Scientist: The target is a Bacillota methylated-DNA--protein-cysteine methyltransferase: MGIEYYDFNTVLGKMIIFFSNRGLVYLNLLDGNEEDVVKFANGKYGQTRKIDGLNYDYHKQIIEYLDGRLKEFFLPLDLRGTDFQKKVWFELLKIPYGETRTYKEIAMNIGSPKAYRAVGGALNKNPILIVVPCHRVIGSNGHLVGFGGGLDLKERLLALERDN

The starting design is an 88-residue minibinder: MEEILEAVRKALKSKKNPNDKIIERIMKEIIEENKDIEELDVEDYIDVGEWLYDNFDNFVKNPKKAKEDGIVDDEELEELEELKKELE

Computed backbone of the complex, before any changes:
């Protein structure tokens, strides 16, 4: 069918997850009006449908990760974006738990070393928070730089991975 | 090139920063520097612009840090340092 979604609670607060028959399409914090997120998703992905999450396990791994009990996701992904965005996001998926890379390293590894600022744009548009690990990309000297989930979340996820 | 710049300006019309001129100059430089990268399209440049607007105040707060992090180049560092002095 089309894109389906549900929300679930985590230690970060309520999150919302969207998926197709091919896999995860969108995952983010739900810290505002659900109607606005759904309207955004309907415009981007076509008509979406809310379902009961009881028959799905997508959120289970997210909860396990946030509890420090999971270091590698085994979830199908349906990444939708520009060719450049997908090159960046697939490169992020190669960054192991507890490790970091710089913007320039990502740009170099995708074959476009001058595009390190465009990498920043792609990180800001990460559709699948946490699972596509944009929080693992940092500045060249180890400083944290803004991304779509906010600096506080980035620091929290890095600390979680460092401590476990 | 001109179509890319116009599309970016249109998409970011709702973004506001007292330093829009500096942000736009940085955007023009990025588009020119990256024009030979085939995978970058208009949507990617819009994403860069949004990212710049969202992070610009942090870059102004510590320009040397932004340079050391590889976010800005030497010319952009000079501009941000001048802007920081004006705000102090």
């Amino acid at each position: 069918m089309g894109i389906e979604y549900y929300d679930f609670n985590t230690v970060l607060g309520k999150m919302i997850i969207f998926f197709s028959n091919r896999g995860l399409v969108y995952l983010n914090l739900l810290d505002g009006n659900e109607e606005d997120v759904v309207k955004f998703a309907n415009g981007k992905y076509g008509q979406t449908r809310k379902i009961d999450g009881l028959n799905y396990d997508y959120h289970k791994q997210i909860i396990e990760y946030l509890d420090g009990r999971l270091k590698e996701f085994f979830l199908p992904l349906d990444l939708r974006g520009t060719d450049f965005q997908k090159k960046v996001w697939f490169e992020l998926l190669k960054i192991p738990y507890g490790e970091t890379r710089t913007y320039k390293e990502i740009a170099m590894n995708i074959g476009s070393p001058k595009a390190y600022r465009a990498v920043g744009g792609a990180l800001n548009k990460n559709p699948i928070l946490i699972v596509v690990p944009c929080h693992r990309v940092i500045g060249s000297n180890g400083h944290l730089v803004g991304f779509g989930g906010g600096l506080d979340l980035k620091e929290r996820l890095l600390a979680l991975e460092r401590d476990n | 090139m001109e179509e890319i710049l116009e599309a970016v300006r249109k998409a970011l019309k709702s973004k506001k920063n007292p330093n829009d001129k500096i942000i736009e100059r940085i955007m023009k430089e990025i588009i020119e520097e990256n024009k030979d990268i085939e995978e970058l399209d208009v949507e990617d440049y819009i994403d860069v612009g949004e990212w710049l607007y969202d992070n610009f105040d942090n870059f102004v707060k510590n320009p040397k840090k932004a340079k050391e992090d590889g976010i800005v180049d030497d010319e952009e560092l000079e501009e941000l340092e001048e802007l920081k002095k004006e705000l102090e």

How does it sit?

Colleague: Its third helix lies along the target, with D44 hydrogen-bonded to target T82, D47 to target Q85, and W51 against target Y103, R117, G120, G121 and N124. Helix 2 meets target R117, the following loop covers target F84, and helix 4 reaches the target loop around N141. Every structure and outcome here comes from computation, not experiment.

Scientist: The first candidate is E68V. Binder E68, in helix 4, hydrogen-bonds to target N141. What happens?

Colleague: Predicted affinity decreases, so the starting design stays. Valine still touches target N141, but its side chain cannot hydrogen-bond, which probably matters. Contacts from binder W51 to target Y103 and binder D69 to target G139 also disappear.

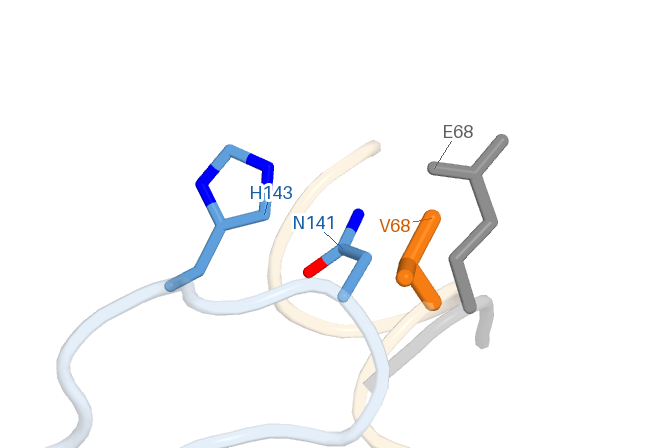
E68V beside target N141 and H143, with the old side chain gray, the new one orange and target residues blue. In every panel, a dashed line is a polar contact in that particular model; only those that persist from model to model count as bonds in the text.

Scientist: Next door, binder D69 rests against target G139. How does D69Y fare?

Colleague: It scores below the start. The tyrosine cannot be placed reliably, so contacts offer no explanation.

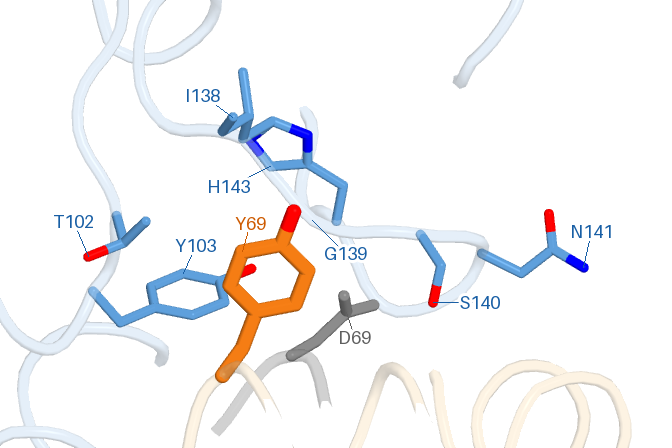
D69Y near target Y103, G139, S140 and H143.

Scientist: What about L40Y+D44T+W51E+I71W? Besides D44 and W51, that replaces two binder loop residues: L40, against target F84 and A118, and I71, grazing target R117.

Colleague: Predicted affinity is far lower, and no dependable pose emerges. Trading tryptophan's broad ring for a charged glutamate is a plausible cause, but the four mutations cannot be separated.

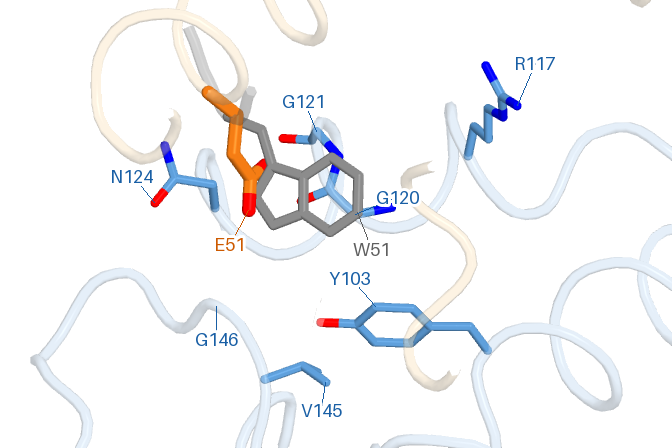
W51E among target Y103, R117, G120, G121 and N124.

Scientist: Binder V48, in helix 3, touches target A118. What does V48T do?

Colleague: Predicted affinity increases, making this the best design so far. Threonine keeps valine's branched shape and the contact with target A118 while adding a hydroxyl. That unchanged contact does not explain the gain.

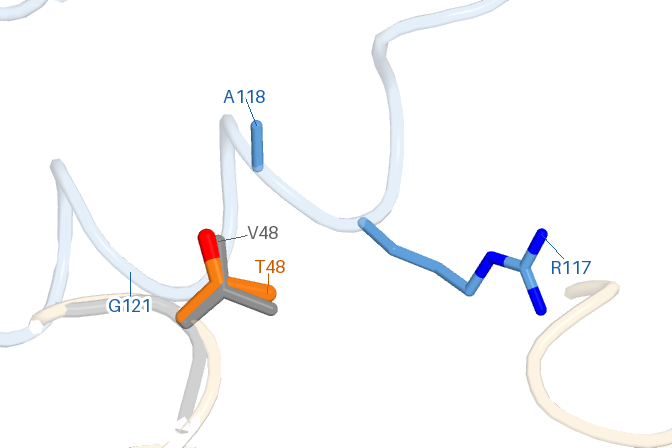
V48T beside target R117, A118 and G121.

Scientist: With T48 in place, binder I71 makes a backbone hydrogen bond to target R117. And I71K?

Colleague: It is predicted to be very damaging. Lysine only skims target L144 and L151, and binder G70 loses its backbone bond to target Y116, although binder D54 gains a bond to target N124. A positive charge near the target's arginine may displace this loop.

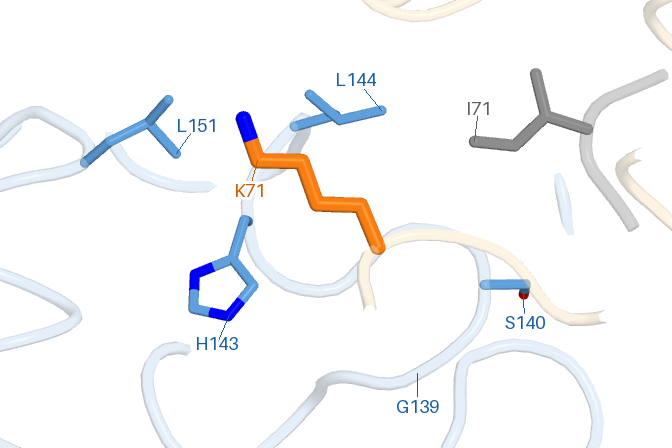
I71K, with the old binder laid onto the new pose, near target H143, L144 and L151.

Scientist: F59W changes a helix 3 residue with no lasting target contact. What is the result?

Colleague: It scores above the best design so far and is carried forward. Tryptophan has no consistent contact either. Binder N34 now touches target A115, while binder G70 loses its bond to target Y116. The benefit may be indirect, perhaps through the binder's internal packing.

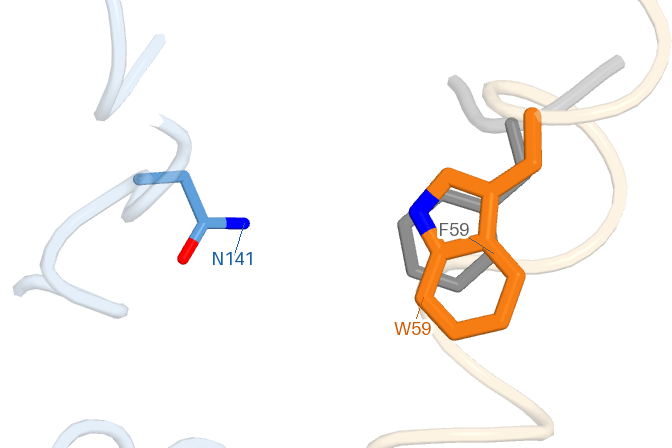
F59W, shown with target N141.

Scientist: Binder N34, in helix 2, also hydrogen-bonds to the backbone of target K114. How about N34F?

Colleague: Predicted affinity decreases sharply. The ring lies against target K114 and A115 without that bond, while binder I37 loses contact with target S112, and binder E39 its packing against target K87. The bulk probably disturbs the adjoining loop.

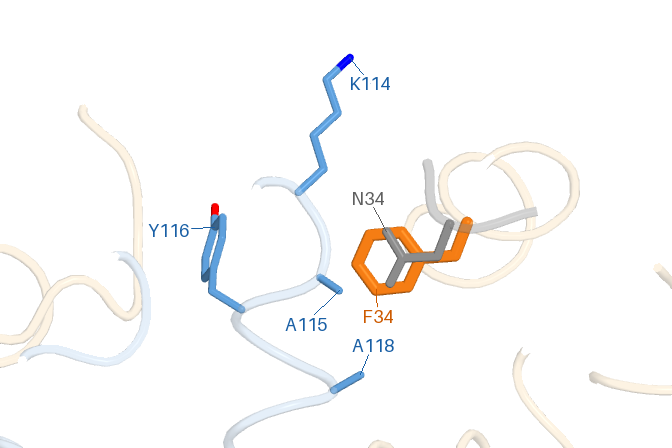
N34F beside target K114 and A115.

Scientist: Binder D69 now contacts target I138 and G139. What comes of D69E?

Colleague: Predicted affinity is lower. Glutamate keeps only target G139, and binder N34 slips off target A115. The charge is unchanged, so the extra length seems to fit poorly.

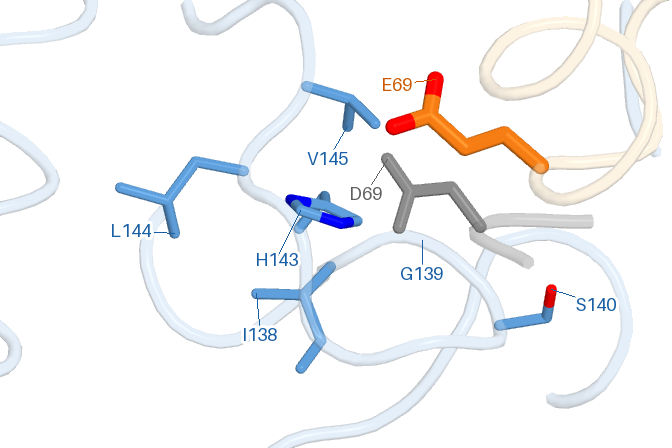
D69E near target I138, G139, S140 and H143.

Scientist: And D69Y, replacing that same aspartate now that T48 and W59 are present?

Colleague: Again it is predicted to be damaging. This time tyrosine settles against target G139, H143 and V145, but not I138. This target loop apparently suits a short polar side chain better than a large ring.

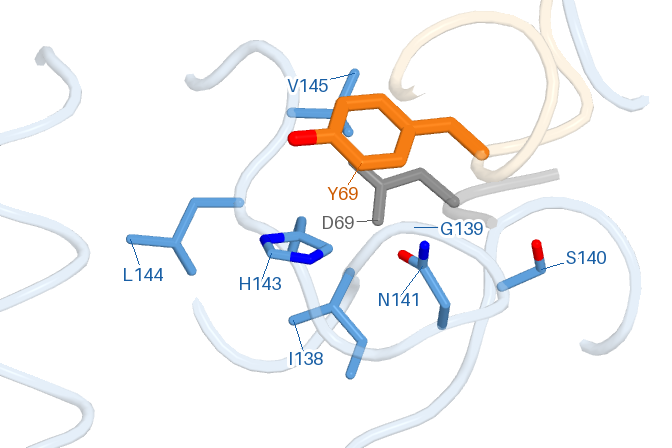
D69Y near target I138, G139, H143 and V145.

Scientist: Binder D54, in helix 3, just brushes target N124. What does D54Q bring?

Colleague: It is predicted to be tolerated, scoring about the same, and is not kept. Glutamine hydrogen-bonds to target N124, but such a bond may do little more than replace one to water.

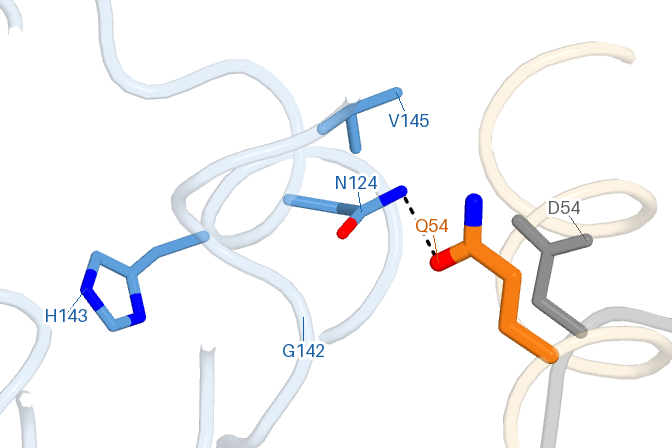
D54Q near target N124, H143 and V145.

Scientist: Binder K65, in helix 4, has no stable target contact at this stage. How does K65Y compare?

Colleague: Predicted affinity is higher, so Y65 joins T48 and W59. The ring lies against target H143. Binder W51 gains contact with target V145 and a bond to the backbone of target G146, and binder E39 bonds to target S112. Some contacts go, including binder I71 with target Y103, but the ring may help seat the binder along the target loop.

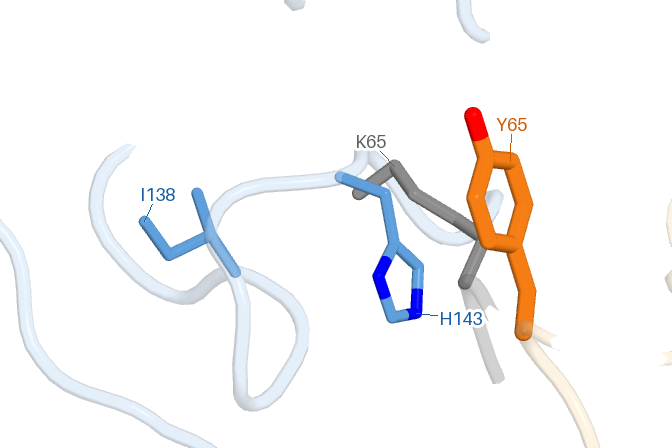
K65Y beside target I138 and H143.

Scientist: Consider D44H+T48M+W51Y+D69H. Binder D44 bonds to target T82, T48 touches target R117 and A118, W51 spans the central patch, and D69 now bonds to target S140 and H143. What happens?

Colleague: It scores far below the best design so far, with no trustworthy placement. Several hydrogen bonds and the central packing are put at risk together, so no single mutation can be blamed.

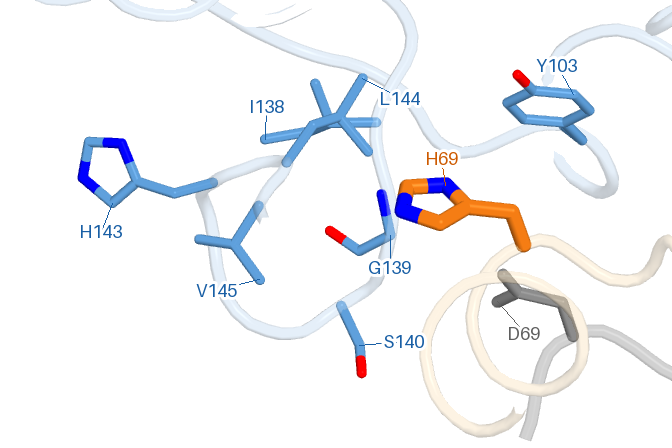
D69H near target G139, S140 and H143.

Scientist: What of N34T+D41T+N58Y+N62H? Binder N34 bonds to the backbone of target K114, D41 grazes target T82, N58 in helix 3 skims target L144 and L151, and loop residue N62 has no regular partner.

Colleague: Predicted affinity is essentially unchanged, and none is kept. Binder Y58 contacts target L144 and L151 and bonds to the former's backbone, but T34 loses the bond to target K114. Binder T41 and H62 remain peripheral. Gains and losses may cancel.

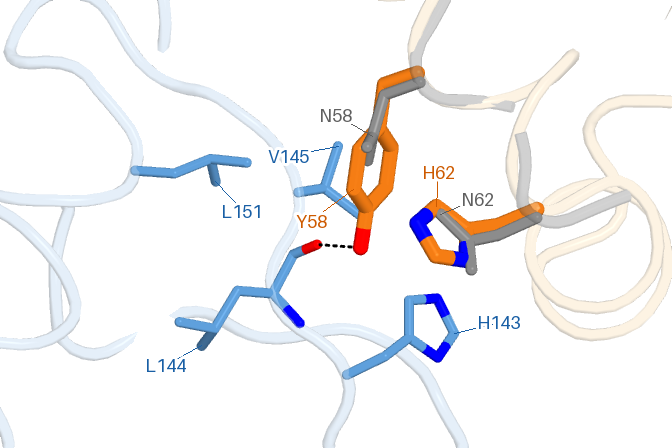
N58Y and N62H, shown with target H143, L144, V145 and L151.

Scientist: And K10E+E29D+I30V+N58L? Binder K10 in helix 1 and E29 in helix 2 lack persistent contacts, I30 leans on target R117, and N58 still skims the two target leucines.

Colleague: The set is predicted to be advantageous, and all four are kept. Binder V30 retains target R117, D29 brushes it, and E10 stays clear. Binder L58 lightly meets target L144, V145, G146 and L151, while binder N55 gains target V145. Leucine may suit that hydrophobic patch, and added negative charge the target's nearby basic residues, but neither effect is isolated.

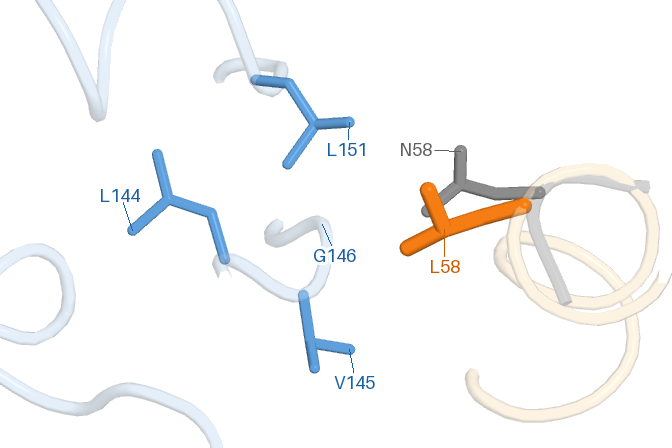
N58L near target L144, V145, G146 and L151.

Scientist: Binder T48 sits against target R117 and A118. What does T48D do?

Colleague: Predicted affinity is much lower, so threonine stays. Aspartate hardly reaches target R117, A118 and G121. Target R117 leaves binder W51 and engages binder I71 and E76, and binder N34 and D54 lose their hydrogen bonds. A carboxylate is probably costly to bury where neutral valine or threonine fits.

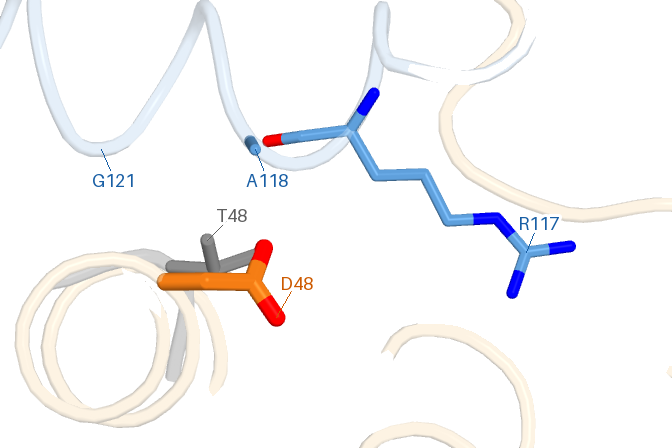
T48D beside target R117, A118 and G121.

Scientist: Which design comes out best overall?

Colleague: The one carrying K10E+E29D+I30V+T48's parent mutation V48T, together with N58L+F59W+K65Y. Its predicted affinity is far higher than the start's, and its interface is modelled with confidence: MEEILEAVREALKSKKNPNDKIIERIMKDVIEENKDIEELDVEDYIDTGEWLYDNFDLWVKNPKYAKEDGIVDDEELEELEELKKELE

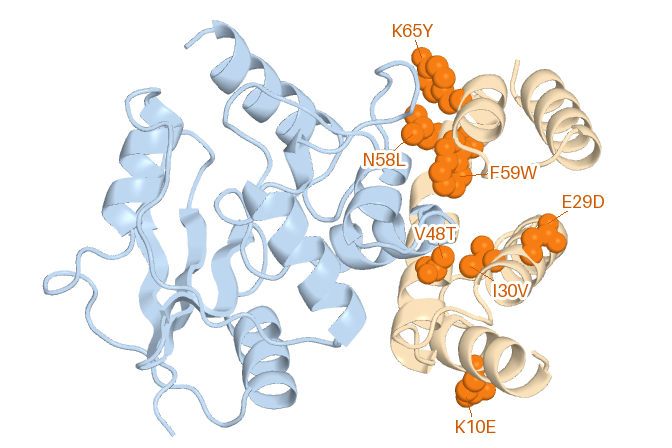
The final complex, with the target pale blue, the binder pale orange and side chains that differ from the start as orange spheres.

Scientist: So what does this target want from a binder?

Colleague: The predictions favor a helix presenting a broad aromatic, W51, to the surface around target G120 and G121, with a small neutral residue at binder position 48, preferably threonine. W51 is only ever replaced alongside other residues, so its role is inferred mainly from contacts. Around it, binder E33, E39 and E50 form salt bridges with target R117, K87 and K125, binder D44 and D47 bond to target T82 and Q85, and binder L40 covers target F84.

Along the target loop from S140 to H143, they favor binder Y65 for packing, and E68 and the short D69 for hydrogen bonds. Tryptophan is preferred at binder position 59, apparently indirectly. They disfavor aspartate at binder position 48, lysine at 71, a bulky ring at 34, valine at 68 and larger side chains at 69.